# Nanobody variants against a bacterial TusA family sulfurtransferase

The target was a bacterial sulfurtransferase of the TusA family.

Target sequence: MSFLDITGDVCPMTLVRVRMALEQVGPGQELEILMAPGEPVASIPRTLRDEGHEVVSVERDGGAFRVRVRKKA

Starting nanobody, numbered sequentially along the chain: QVQLQESGGGLVQAGGSLRLSCAVSGSTFSPDDMGWYRQAPGKQREFVASITSGGITLYRDSVKGRFTISRDNAKNTVYLQMNSLKPEDTAVYYCNALVIYGYDVTGIKLYWGQGTQVTVSS

The predicted pose of the binder on its target:
Amino acid sequence: MSFLDITGDVCPMTLVRVRMALEQVGPGQELEILMAPGEPVASIPRTLRDEGHEVVSVERDGGAFRVRVRKKA
Amino acid sequence: QVQLQESGGGLVQAGGSLRLSCAVSGSTFSPDDMGWYRQAPGKQREFVASITSGGITLYRDSVKGRFTISRDNAKNTVYLQMNSLKPEDTAVYYCNALVIYGYDVTGIKLYWGQGTQVTVSS
Repeated sequence: MSFLDITGDVCPMTLVRVRMALEQVGPGQELEILMAPGEPVASIPRTLRDEGHEVVSVERDGGAFRVRVRKKA
Repeated sequence: QVQLQESGGGLVQAGGSLRLSCAVSGSTFSPDDMGWYRQAPGKQREFVASITSGGITLYRDSVKGRFTISRDNAKNTVYLQMNSLKPEDTAVYYCNALVIYGYDVTGIKLYWGQGTQVTVSS
């Protein structure tokens, strides 16, 4: 499972980095993303689902959120 | 209707301090996370600090050690103590509140305040 930490990034670099990471992930494989509370966790999972990916889980990791996304077929 | 109201902004000299406050109204529940973002002219809004209802904090690296976030759960109010201010801290500071109705793509709701200006002169 691939991992990406975007807790230090600002919009729109957050989504750009997520999309770049997903390009390196095979269909049906997962990417785990660590992101800040607030804007990233409120928008990125929905955006990825709207693009056809599966949001497998959204979980807390301390003050941040850990999001698992399965790349669309 | 959930509303957030910031206060405490203003003009301060470099090296000075300010304390921001943000109160949440229009809700019968305490937000899961409260925090601050900031936006300088011509730049994107960036994360500053957050605090969970249990007191777990997260800070942007450039403010760590200078800024302290705290909250009063009984008042649904978050505070940002800003010390050792630099001209680079000049921005509109936005309070936010995150409410988690469920851990899925539709269960996380984000509310924003209208912002308060912080100006740090050299």

All structures and outcomes here come from a predictive model, and real binding may differ.

## Trial 1

T52V in CDR2 with L110F in CDR3 was predicted to be severely damaging relative to the starting design, which remained the reference. L110 had rested against target G38, E39 and A42, while T52 only grazed target R60, G62 and G63. The variant had no reliable placement, leaving the effects of the lost hydroxyl and the added ring unresolved.

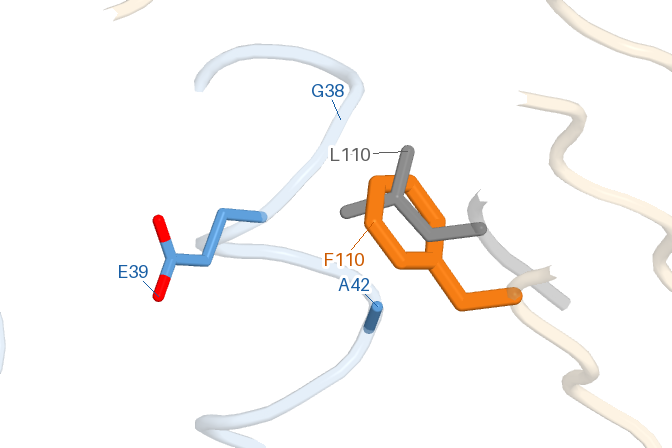
L110F beside target G38, E39 and A42, with the old side chain gray, the new one orange and target residues blue. The close-ups each come from a single predicted structure, whose polar contacts are dashed; the discussion ignores those that don't recur across predictions.

## Trial 2

S53R, V105P and K109E gave a better predicted binder, which became the reference. In CDR3, K109 had sat near target R46, and glutamate plausibly relieved that repulsion without forming a steady contact. P105 kept valine's packing against target P45 and V55 but lost its contacts with R46 and R49. Elsewhere, binder D104 gained a salt bridge to target R49, and binder L58 met target G63 and A64. CDR2 position 53 stayed unengaged, and no single change could be credited.

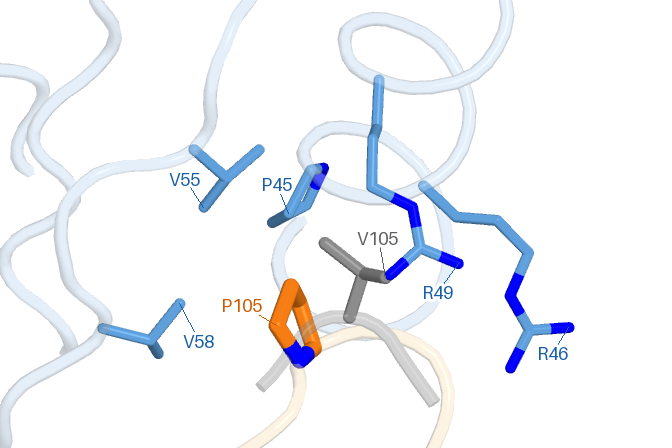
V105P near target P45, R46, R49, V55 and V58.

## Trial 3

The combination T28S, I56T and G107D was predicted to be tolerated, with no clear gain, and was not kept. In CDR2, threonine preserved isoleucine's contact with target G62. D107 brushed target R46, and CDR1 position 28 remained free. Binder T106 gained packing against target P45 and V55, perhaps offsetting contacts lost by binder Q44 and L98.

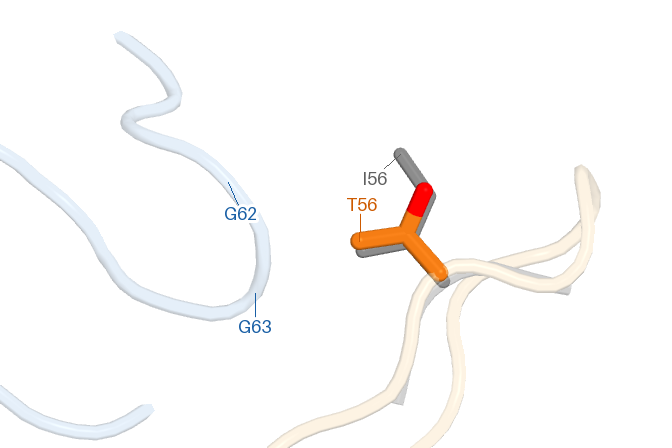
I56T beside target G62 and G63.

## Trial 4

Three CDR3 changes, I100Y, T106E and L110S, were far inferior to the reference by the score. I100 had lain against target F65, and T106 had lightly touched target R46 and R49. No dependable complex emerged. Serine probably could not replace leucine's packing on the target's G38–A42 stretch, although the bulkier Y100 may also have interfered.

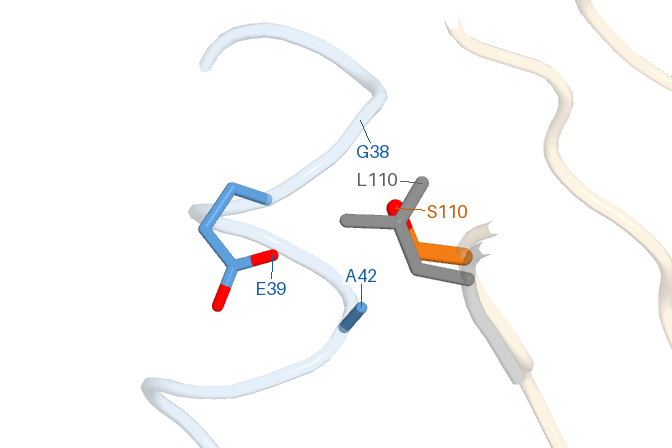
L110S beside target G38, E39 and A42.

## Trial 5

D104Y, T106D and L110F, all in CDR3, produced a poorer predicted binder. Y104 exchanged the salt bridge to target R49 for packing against target V58 and F65, while D106 formed salt bridges with target R46 and R49. Binder F47 lost target P37, and binder P105 lost target V55, so the new ion pairs may have come at the expense of fit. F110 retained leucine's contacts, suggesting that the ring alone did not explain trial 1.

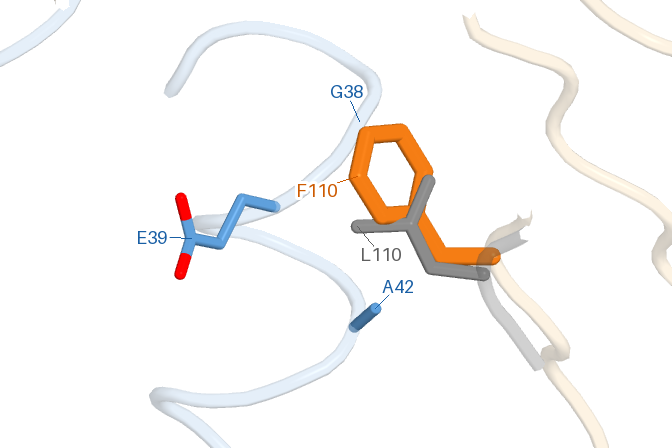
L110F with target G38, E39 and A42.

## Trial 6

Together, D32T, P105S and G107T were predicted to be highly damaging. Binder P105 had packed against target P45 and V55, whereas D32 only skimmed target R60 and G107 had no steady partner. The binder's position became uncertain, possibly because replacing proline and glycine altered the shape of CDR3.

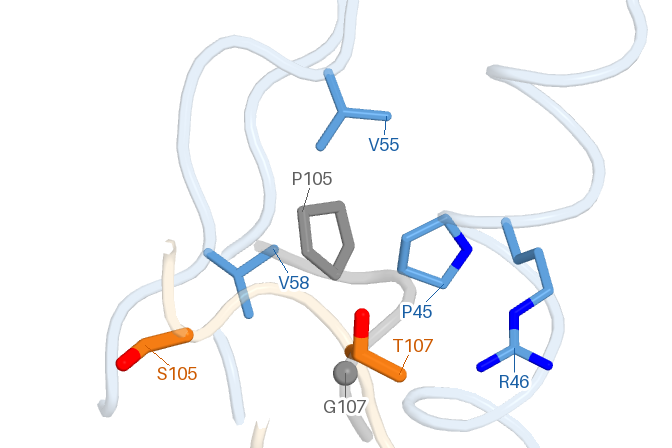
P105S and G107T, superimposed on the reference pose, near target P45, R46, V55 and V58.

## Trial 7

The variant carrying D32N, I56S and Y101F was inferior by the score. Serine barely reached target G62, which isoleucine and threonine had both packed against, so it may have been too small. N32 still grazed target R60, and CDR3 position 101 stayed unengaged. Binder Y37 and T106 gained contacts, but binder L98 lost target V41 and binder P105 lost target P45.

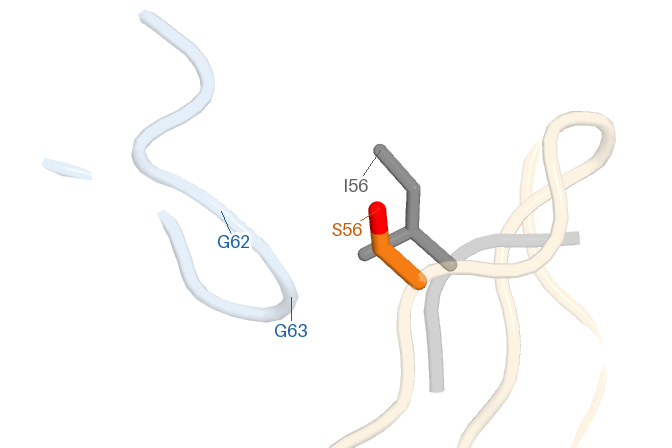
I56S beside target G62 and G63.

## Trial 8

D33R, S50H and I108V made a much poorer predicted binder, with no credible docking arrangement. CDR1 residue D33 had formed a salt bridge with target R60, so arginine probably turned attraction into repulsion. Histidine also added bulk where binder S50 met target P37, and valine shortened a side chain that had rested on target V41 and A42.

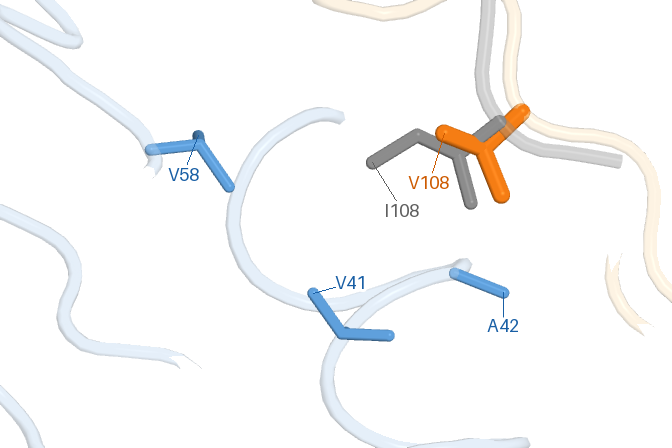
I108V, overlaid on the reference pose, near target V41, A42 and V58.

## Trial 9

Severe damage was predicted for S50Q, T106I and L110R. The variant could not be placed with confidence. Glutamine may have crowded target P37, and isoleucine removed a hydroxyl near target R46 and R49. R110 might have paired with target E39, but it put a charge where leucine had supplied nonpolar packing.

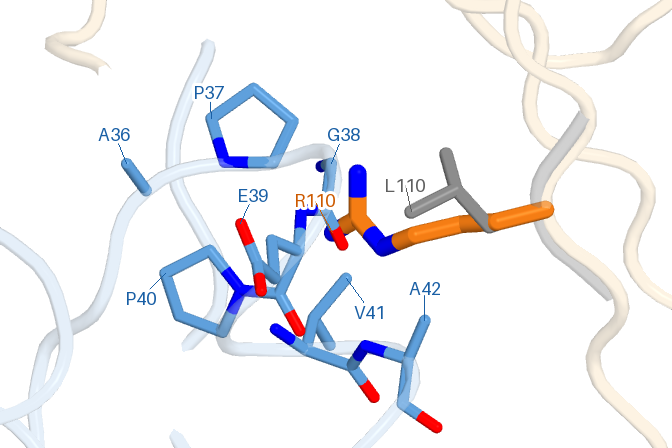
L110R, laid onto the reference pose, alongside target A36 through A42.

## Trial 10

The CDR3 pair D104K and L110R was also far inferior by the score. Lysine replaced the acidic partner of target R49 with a like charge, and arginine again displaced the leucine against target G38, E39 and A42. Either could have accounted for the lack of a reliable pose.

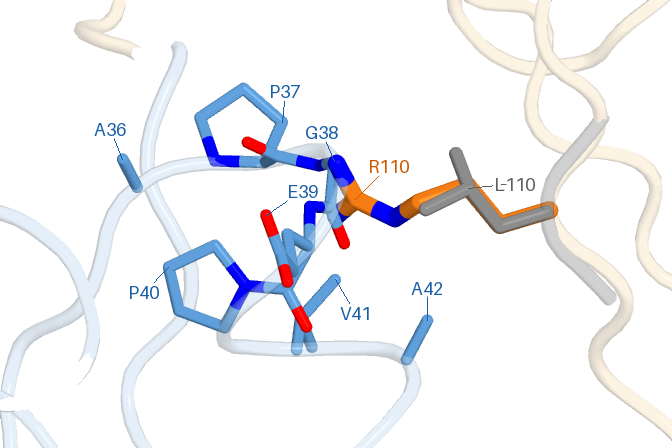
L110R, superimposed on the reference pose, near target G38, E39 and A42.

## Trial 11

L58I, I100T and L110S yielded a much poorer predicted binder. Isoleucine reshaped the CDR2 side chain against target G63 and A64, while the two CDR3 changes put small polar groups where hydrophobic ones had met target F65 and G38–A42. Reduced nonpolar packing was a likely reason that no convincing complex formed.

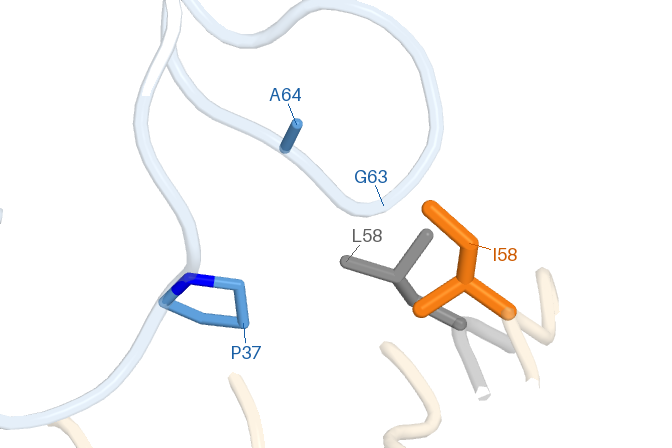
L58I near target P37, G63 and A64.

## Trial 12

D32S with L98R was predicted to be strongly damaging. L98, at the base of CDR3, had nestled among target P37, G38, V41 and F65, whereas D32 was peripheral. Burying a charge in that nonpolar patch was the likelier reason for the uncertain placement, though it was not tested alone.

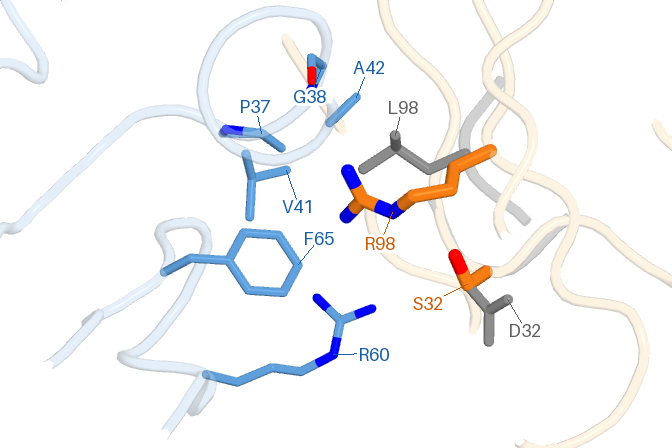
L98R and D32S, overlaid on the reference pose, with target P37, G38, V41, R60 and F65.

## Trial 13

I56T and G107D were predicted to be tolerated, leaving the reference unchanged. T56 again met target G62 and D107 brushed target R46, while gains at binder Y37 and T106 accompanied losses at binder L98 and P105. The similar outcome in trial 3 suggested that T28S had mattered little.

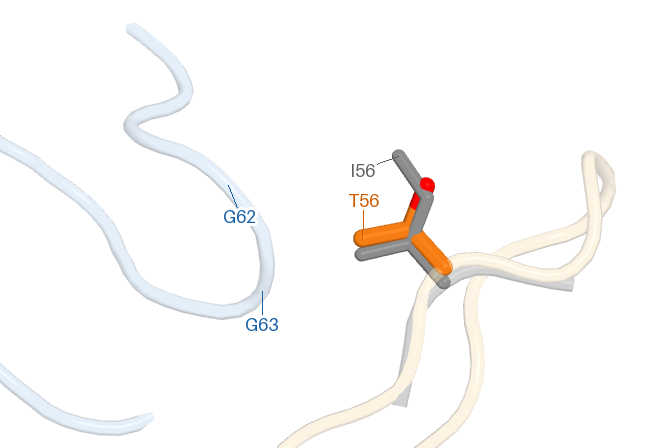
I56T next to target G62 and G63.

## Trial 14

I56T, Y103G and G107D were predicted to be advantageous and entered the reference. Comparison with trial 13 pointed to Y103G, at least in this combination, although neither residue at 103 held a steady target contact. Glycine may have let CDR3 settle differently: binder L98 now kept target V41 and F65. Binder T106 again gained target P45 and V55, and binder Y37 hydrogen-bonded to the backbone of target E39, while binder Q44 and P105 each lost a contact.

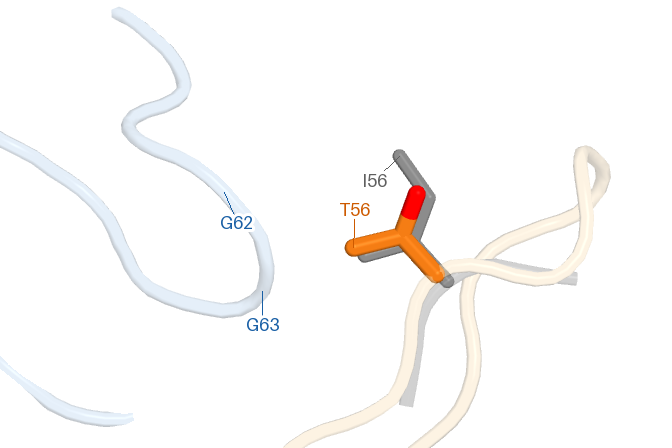
I56T with target G62 and G63.

## Trial 15

V99Y and G102E were superior by the score, and both were carried forward. Neither CDR3 position touched the target steadily before or after, so the contacts did not explain the gain.

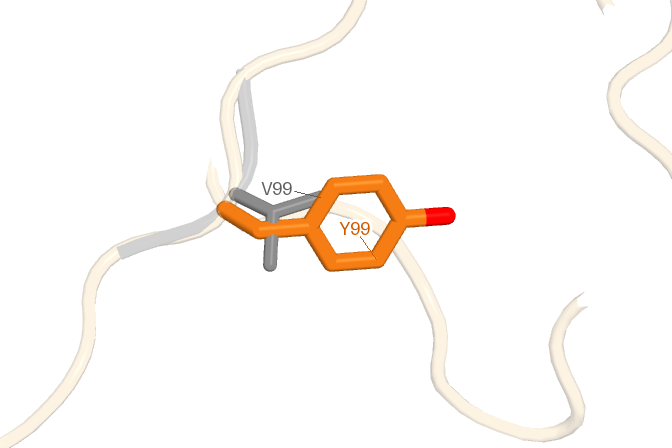
V99Y, with no target residue close enough to be drawn.

## Trial 16

F29R and L98M gave a better predicted binder and were retained. M98 kept leucine's packing against target V41 and F65 and exchanged target G38 for P37. Its flexible, uncharged side chain may have suited that patch. CDR1 position 29 had no steady contact as either residue, but a contribution from it could not be excluded.

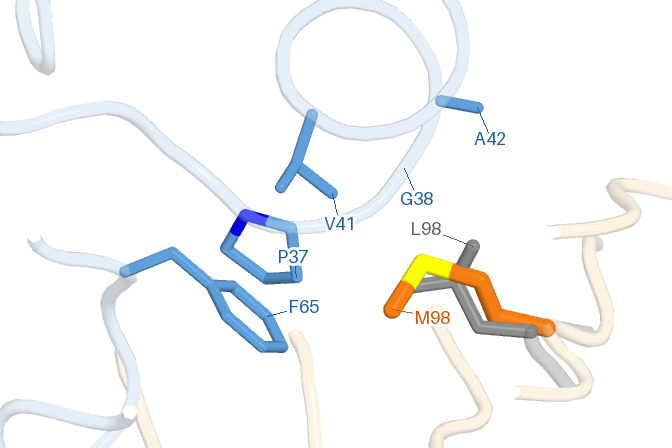
L98M among target P37, G38, V41, A42 and F65.

## Overall result and target preferences

The trial 16 design was the best overall, a far better predicted binder than the start, with a confidently modelled interface. It carried F29R, S53R, I56T, L98M, V99Y, G102E, Y103G, V105P, G107D and K109E.

Final sequence: QVQLQESGGGLVQAGGSLRLSCAVSGSTRSPDDMGWYRQAPGKQREFVASITRGGTTLYRDSVKGRFTISRDNAKNTVYLQMNSLKPEDTAVYYCNAMYIYEGDPTDIELYWGQGTQVTVSS

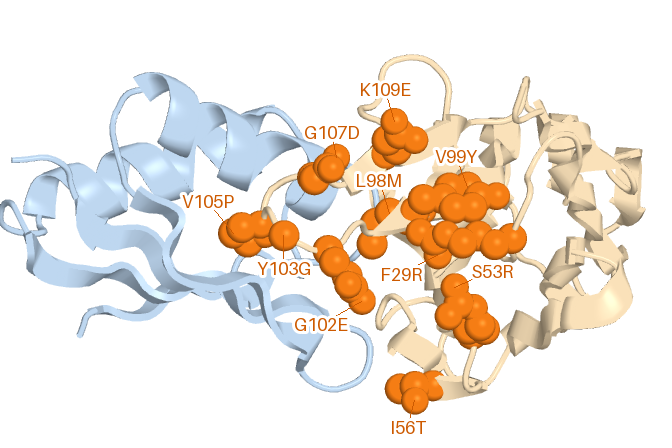
The final complex, with the target pale blue, the binder pale orange and side chains differing from the start as orange spheres.

The predictions favored hydrophobic side chains at binder positions 98, 100, 108 and 110, covering target P37, G38, V41, A42 and F65. Methionine or leucine suited 98, isoleucine 100 and 108, and leucine 110. Binder P105 and T106 covered target P45, V55 and V58, with T106 also hydrogen-bonding to target R46 and R49.

Around this core, the favored designs paired binder D33 with target R60 and binder D104 with target R49, and the final one added a salt bridge from framework R45 to target E39. Framework Y37 and F47 and a small S50 met target P37, while threonine or isoleucine at 56 and leucine at 58 fitted the target's G62–A64 turn.

Because changes were tested in groups, the warnings are inferences. The predictions disfavored positive charge facing the target's arginines, charged or small polar residues in the hydrophobic core, and added bulk at binder position 50.